# Mutational analysis of a nanobody designed against a Pseudomonas nuclear transport factor 2 family protein

Target sequence: MKKPNPCPKAISRYVKGWTRRDAELLASAFSRKGIYVDSPHPMLDRKSLPAFLRNVSWRNFPDMTFDTLGIYGDGQRFTWEWVMHVTGSGVIAGSENKKIAVPGVDLLEMKGNKIRRAMTYFDRKALWDAVLS

Starting nanobody (VHH) sequence: QVQLVESGGGVVQAGGSLRLSCAASGSISSDSPMAWYRQAPGNVRRLVAAISSDSSRTNYEDSVRGRFTISRDNAENTVSLQMNSLKPEDTAIYYCNVFELAIKTGTVIESWGQGTQVTVSS

Structure prediction before any mutation:
Amino acid sequence: MKKPNPCPKAISRYVKGWTRRDAELLASAFSRKGIYVDSPHPMLDRKSLPAFLRNVSWRNFPDMTFDTLGIYGDGQRFTWEWVMHVTGSGVIAGSENKKIAVPGVDLLEMKGNKIRRAMTYFDRKALWDAVLS
Amino acid sequence: QVQLVESGGGVVQAGGSLRLSCAASGSISSDSPMAWYRQAPGNVRRLVAAISSDSSRTNYEDSVRGRFTISRDNAENTVSLQMNSLKPEDTAIYYCNVFELAIKTGTVIESWGQGTQVTVSS
């Protein structure tokens, strides 16, 4: 039986960086000019991403973590399918102390063995139904 | 880019009613919640009511529950606030809001209207 092609190390570092809230590990997955996009927020480059995650994102959601449902790809483009878990806070009105689970995906474009662009998409209806329940 | 325009404000006697309306134009996700906030003089802007994209979920601030009703018409891109049994303490500028989340950056991106004044005289 042929073994499946291994997931690139950069994608493993990216997923672990998000799951463990390890900003430096996550940034190390990107190429030097790599970018992260989570619309509608403006894009973040590799240099700005760690400080933004530590000082804004994980300050707002200090228990943010992910279950991986799958990683799929062809060597140049990959999809990370996930469920994000957070505890709600005052940042999202009405969500205080709610346990929120939101399915989503990241689209990952490679340049060599590093991520050139990562783009996040999520089930917005699932989010807001949980928040407003 | 979303633009929000509120209407329906005015001066009304205590016990009266007003209906606020907010028209949204531009690129708005059909799954974004919409809300009304109000700001009384000298106070911070506070949530009054919110409604989910399919209207199946609503949330009301306690002081307006039972008196105010939020509703939404996605075909017209509008959100409305029916305000009954108005009290002088309901006097405020009322703002329409649509908010979106950049989920992993953990930031809320909000669009606001210019506001409409509601004045309730005793």

The site on the target, a nuclear transport factor 2 family protein from Pseudomonas, combined aromatic residues such as W18, Y36, F66, W82 and F122 with the acidic D38 and D106. The binder's CDR3 loop reached in among them, while all three CDRs met a helical stretch bearing target R124, K125, W128 and L132. Residues are numbered sequentially along each chain, without an antibody numbering scheme.

All structures and binding effects described here were computed, and none was measured. A script chose the mutations, making each mutant from the best design so far, termed the working design.

## 1. I103F, K104V and T105G

The binder bearing I103F, K104V and T105G was predicted to underperform the starting design and was set aside. Valine at 104 kept the lysine's aromatic neighbours but lost its salt bridge to target D106 and hydrogen bond to target T120. Glycine at 105 gave up hydrogen bonds to target D38 and S57. The pose shifted, and residue 103 left target M84, F122 and L127 to lie against Y36, D38, L44 and F52. The lost polar contacts plausibly mattered, but the three mutations could not be judged separately.

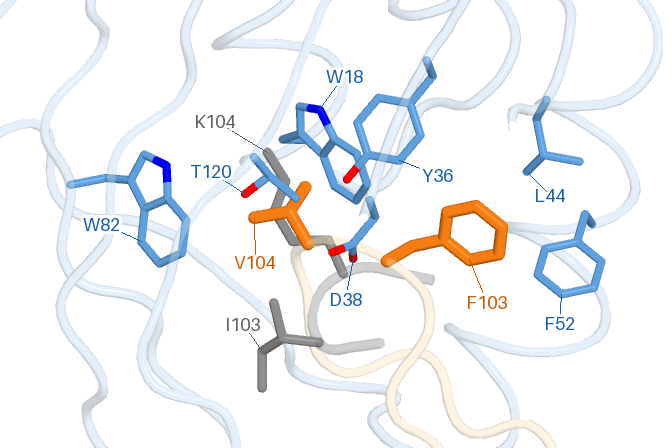
K104V and I103F are shown with target W18, Y36, D38, F52 and W82, with old side chains in gray, new ones in orange and target residues in blue. In every panel, a dashed line is a polar contact in that particular model; some don't hold up in repeat predictions, and the text doesn't count them.

## 2. E100Y, A102S and K104R

With E100Y, A102S and K104R in place, the modelled binder engaged the target less well, and the starting design was retained. Originally, E100 had paired with target R124, A102 had rested against target D38 and H41, and K104 had paired with target D106. The mutant could not be placed reliably, so its contacts were unknown. Loss of the acid at 100 or crowding by arginine's broader tip at 104 may have contributed.

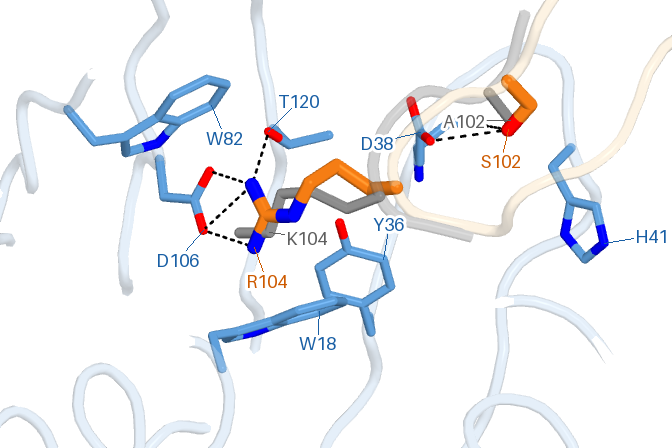
K104R and A102S are shown with target W18, Y36, D38, H41 and D106.

## 3. I103D

Weaker binding was computed for I103D, which was not kept. Isoleucine had packed against target M84, F122 and L127 and made a backbone hydrogen bond to target D38. Aspartate lost that bond and the M84 and L127 contacts, lying instead against target D38, H41 and F122. The likely cost was reduced hydrophobic packing together with repulsion between two nearby carboxylates.

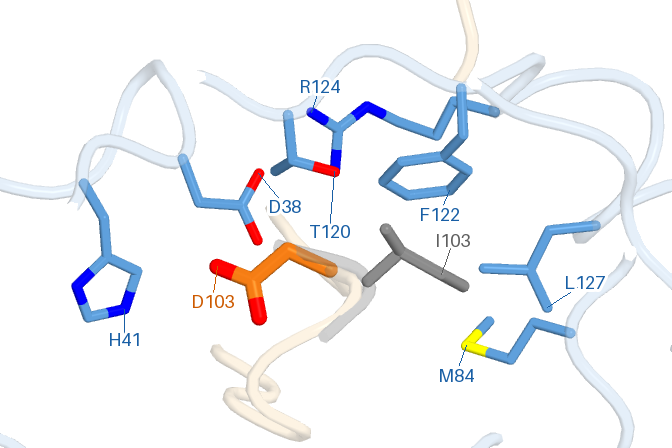
I103D is shown with target D38, H41, M84, F122 and L127.

## 4. E100D

E100D was predicted to benefit binding, and this mutant became the working design. Aspartate preserved the glutamate's salt bridge to target R124 and added contact with target P40, while binder L47 gained contact with target A93. Shorter by one methylene group, it may have held the same charge pair with less flexibility and a closer fit.

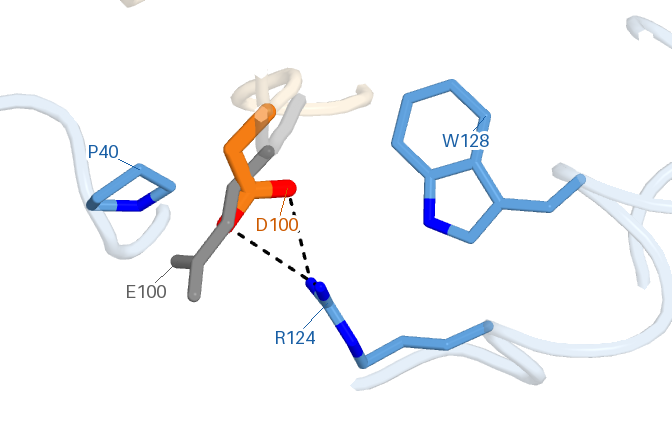
E100D is shown with target P40, R124 and W128.

## 5. V108D

V108D sent predicted binding far below that of the working design and was discarded. Valine had made a nonpolar contact with target V91, and no dependable pose emerged for the mutant. A carboxylate is costly to strip of water and would probably find little compensation beside this hydrophobic target loop.

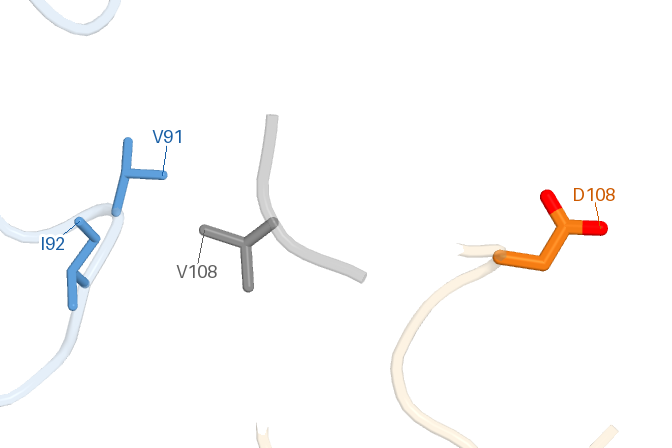
V108D is laid onto the earlier design's pose, beside target V91 and I92.

## 6. G106L

G106L came out about level with the working design in the predictions, and glycine was retained. Its backbone hydrogen bond to target N60 gave way to leucine packing against target F61, M64 and V86. Nearby, binder I103 gained target W82 and V102, while binder T105 lost packing against target Y36 and D38. There appeared to be room for a side chain here, with gains and losses roughly cancelling.

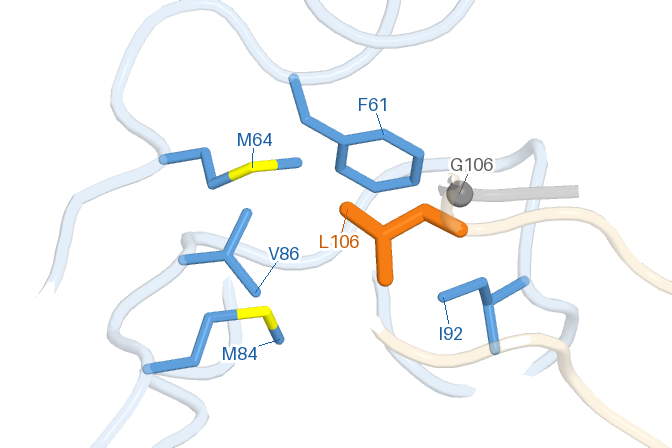
G106L is shown with target F61, M64, M84, V86 and I92.

## 7. V108W

The binder bearing V108W was computed to underperform the working design and was dropped. Tryptophan kept the valine's contact with target V91 and also reached target N60. Binder F99 gained target I92, but binder T105 lost target F52 and binder Y37 lost target A93. The large ring may have disturbed neighbouring packing, suggesting that size mattered here as well as nonpolar character.

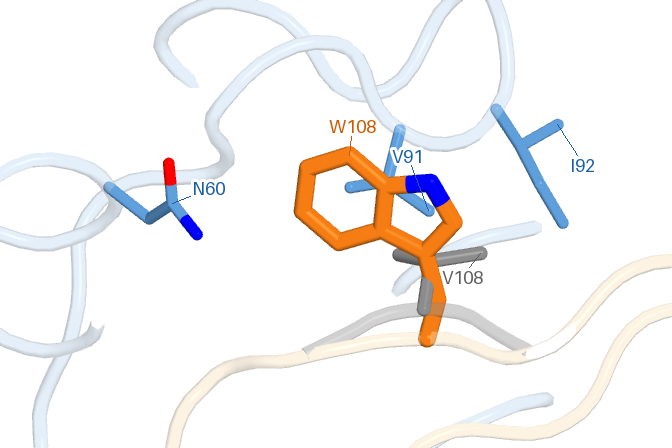
V108W is shown with target N60, V91 and I92.

## 8. T107V

With T107V in place, the target was predicted to be engaged about as well as before, so the working design stood. Threonine and valine, which are similar in shape, both packed against target H41 and F52. The threonine hydroxyl therefore seemed to contribute little.

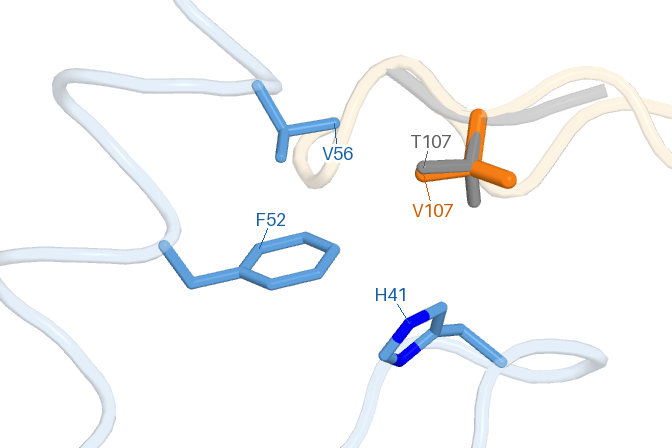
T107V is shown with target H41, F52 and V56.

## 9. P33I

The calculation for P33I gave weaker binding, and proline was kept. Both residues touched target W128 from CDR1, but contacts changed elsewhere, chiefly in CDR2. Binder D54 lost its salt bridge to target K125, and binder R57 left target L132 to approach the like-charged K125. Binder N59 did gain a hydrogen bond to the target L132 backbone. Proline's compact, rigid ring may have helped align the adjacent loop with the target helix.

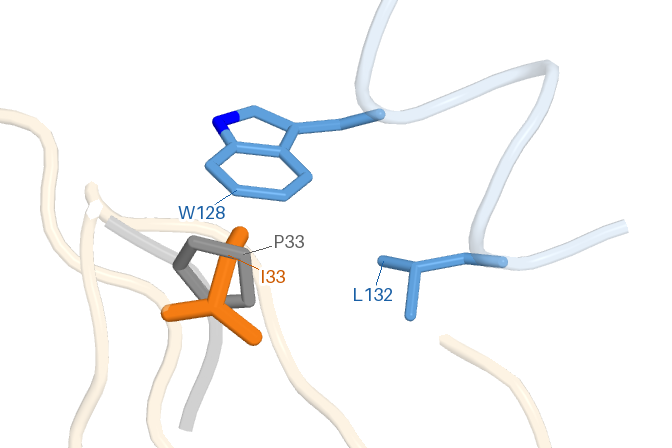
P33I is shown with target W128 and L132.

## 10. I103L, K104A and I109L

Together, I103L, K104A and I109L were predicted to be highly detrimental to binding and were rejected. The mutant had no trustworthy placement on the target. The leucines were conservative replacements for I103, beside target M84, F122 and L127, and for I109, beside target P40. Alanine, however, could reproduce neither the lysine's reach among the target's aromatic residues nor its salt bridge to target D106. K104A was thus the likeliest cause, although this mutant did not isolate it.

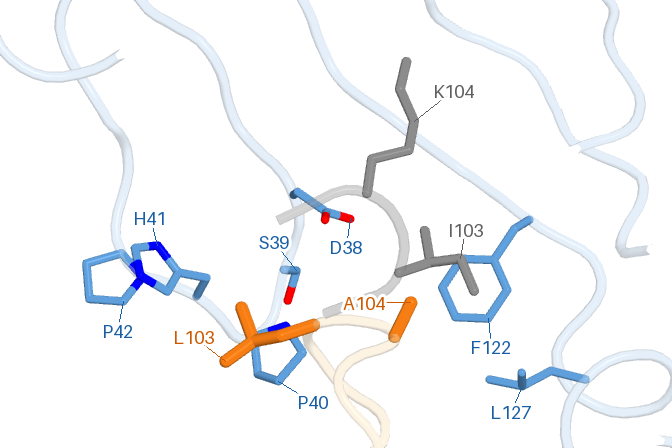
K104A and I103L are laid onto the earlier design's pose, with target D38, P40, H41, F122 and L127.

## 11. D100P

D100P brought computed binding sharply down and was not adopted. Aspartate had touched target P40 and paired with target R124, whereas the proline mutant's binding geometry was uncertain. Proline removes the charge and the backbone NH and restricts the chain, so it may have both broken the salt bridge and distorted CDR3.

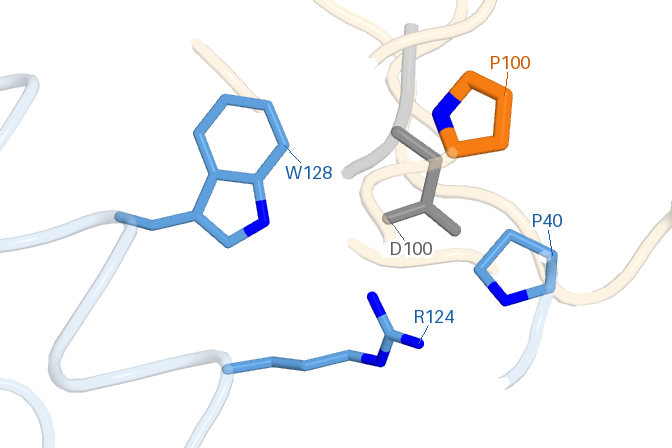
D100P is shown with target P40, R124 and W128.

## 12. K104T

K104T fell behind the working design in the predictions, and lysine stayed. Lysine had packed against target W18, Y36, F66, W82 and T120, with a backbone hydrogen bond to target D38 and a salt bridge to target D106. Threonine made no consistent contact with the target. This single mutation supported the inference that position 104 needed a long aliphatic stem to pass the aromatic rings and a positive tip to meet the acid.

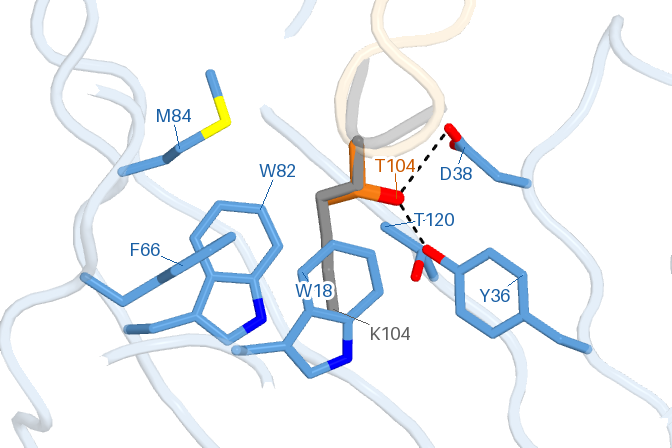
K104T is shown with target W18, Y36, D38, F66, W82 and T120.

## 13. R57Y

The binder bearing R57Y was predicted to do worse than the working design and was set aside. Arginine had lain against target D129 and L132 and formed a salt bridge with D129. Tyrosine retained only the packing against D129. Its stiff ring apparently followed the helix surface less well, giving up both L132 and the charge pair with no replacement there.

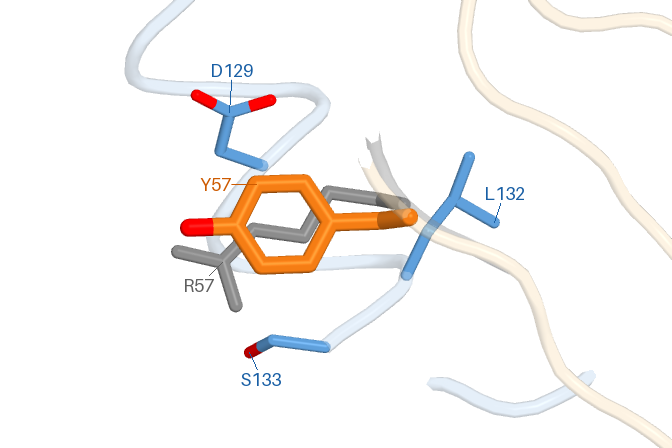
R57Y is shown with target D129, L132 and S133.

## 14. S52N, R57I and F99N

With S52N, R57I and F99N in place, modelled engagement of the target improved, and all three joined E100D in the working design. Serine at 52 had only grazed target L132, whereas asparagine hydrogen-bonded to target D129. Isoleucine at 57 lost the arginine's salt bridge but still packed against target D129 and L132. Asparagine at 99 kept little of the phenylalanine's contact with target W128.

Elsewhere, binder L101 gained a backbone hydrogen bond to target R124, and binder P33 and V108 reached target L132 and I92, respectively. Binder D31 lost its salt bridge to target R124, and binder Y37 and L47 left target A93. N52 and I57 may have divided the arginine's polar and nonpolar roles between them, but no single mutation could be credited.

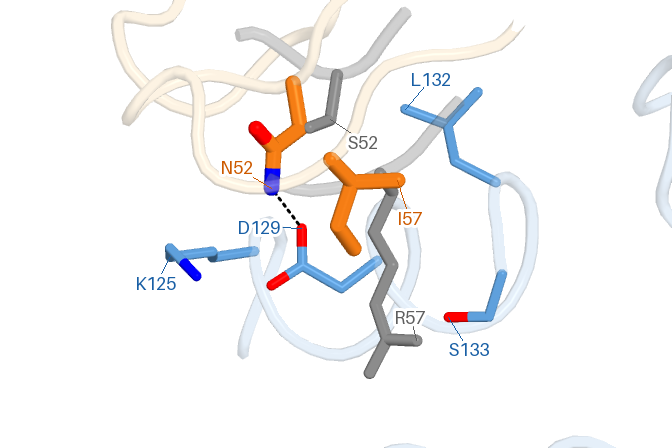
R57I and S52N are shown with target K125, D129, L132 and S133.

## 15. I103L

Essentially unaltered binding was computed for I103L, and isoleucine was retained. Leucine preserved the backbone hydrogen bond to target D38 and the packing against target M84, F122 and L127, adding target W82 and V102 to no evident advantage. Either aliphatic isomer seemed to fit, which made I103L an unlikely sole cause of the loss in mutant 10.

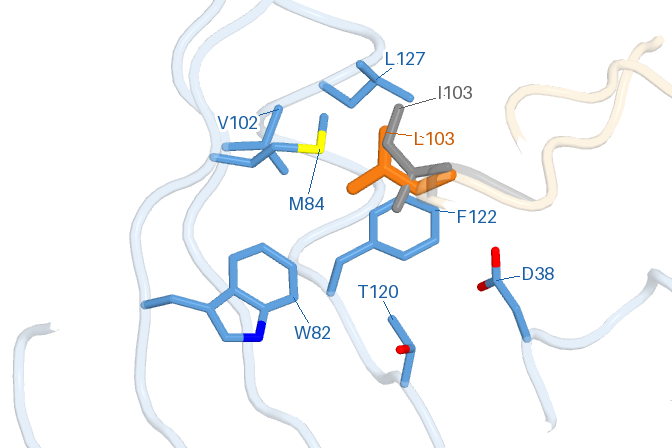
I103L is shown with target D38, W82, M84, V102, F122 and L127.

## 16. S29P

S29P was predicted to be beneficial for binding and was carried into the working design. Serine had made only marginal contact with target R124, and proline had no persistent partner, so the contacts did not explain the gain. Stiffening of CDR1 was one untested possibility.

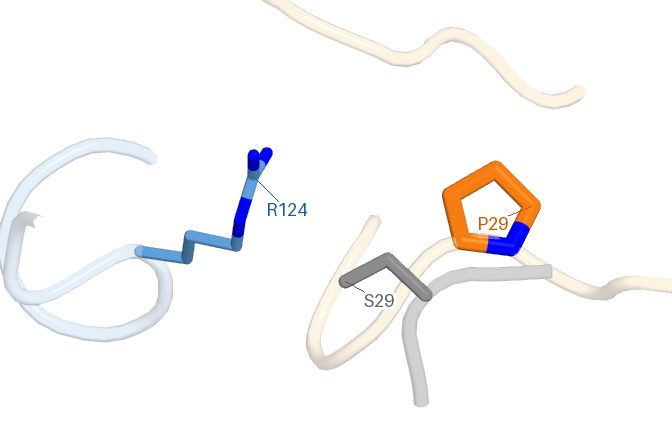
S29P is shown with target R124.

## 17. D54E

D54E lowered predicted binding relative to the working design and was not kept. Aspartate had both packed against target K125 and formed a salt bridge with it. Glutamate kept the bridge but lost the packing and came close to target D129. Its extra length probably carried the negative charge into a repulsive position.

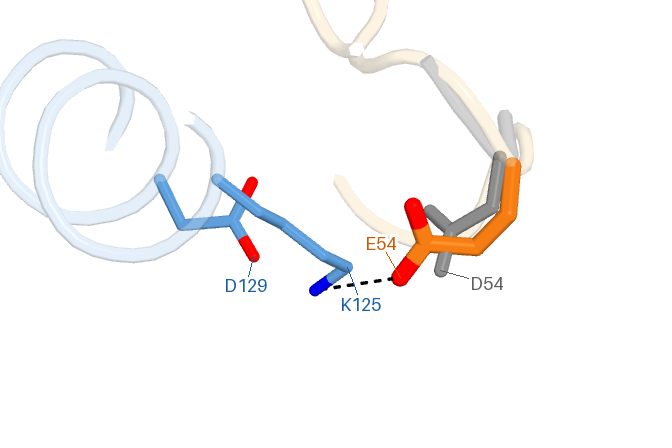
D54E is shown with target K125 and D129.

## Final design and target preferences

The best design was mutant 16, which carried S29P, S52N, R57I, F99N and E100D. It was predicted to bind far better than the starting nanobody, and its interface was modelled with confidence.

Final sequence: QVQLVESGGGVVQAGGSLRLSCAASGSIPSDSPMAWYRQAPGNVRRLVAAINSDSSITNYEDSVRGRFTISRDNAENTVSLQMNSLKPEDTAIYYCNVNDLAIKTGTVIESWGQGTQVTVSS

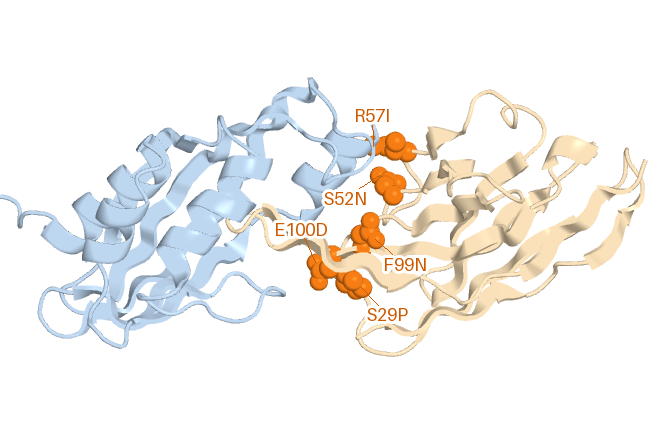
The whole final complex is shown with the target in pale blue, the binder in pale orange and the side chains that differ from the start as orange spheres.

CDR3 carried most of the modelled interface. The predictions favored lysine at binder position 104, passing the target's aromatic residues to reach D106, and isoleucine or leucine at 103, against target M84, F122 and L127. Binder residues 103 to 105 all made backbone hydrogen bonds with target D38. A short acid suited position 100, opposite target R124, and a small hydrophobic residue suited 108, beside target V91 and I92. Position 106 tolerated glycine or leucine, and 107 threonine or valine.

Along the target helix, the predictions favored proline at binder position 33 and aspartate at 54, the latter paired with target K125. Binder N52, I57 and N99 were favored as a set, and P29 without any steady contact of its own.

The predictions argued against acids at binder positions 103 and 108, shortening K104, proline at 100, and bulkier or longer replacements such as I33, E54, Y57 and W108. Overall, they favored side chains matched to their surroundings in charge and length, and additional contacts alone did not ensure a gain.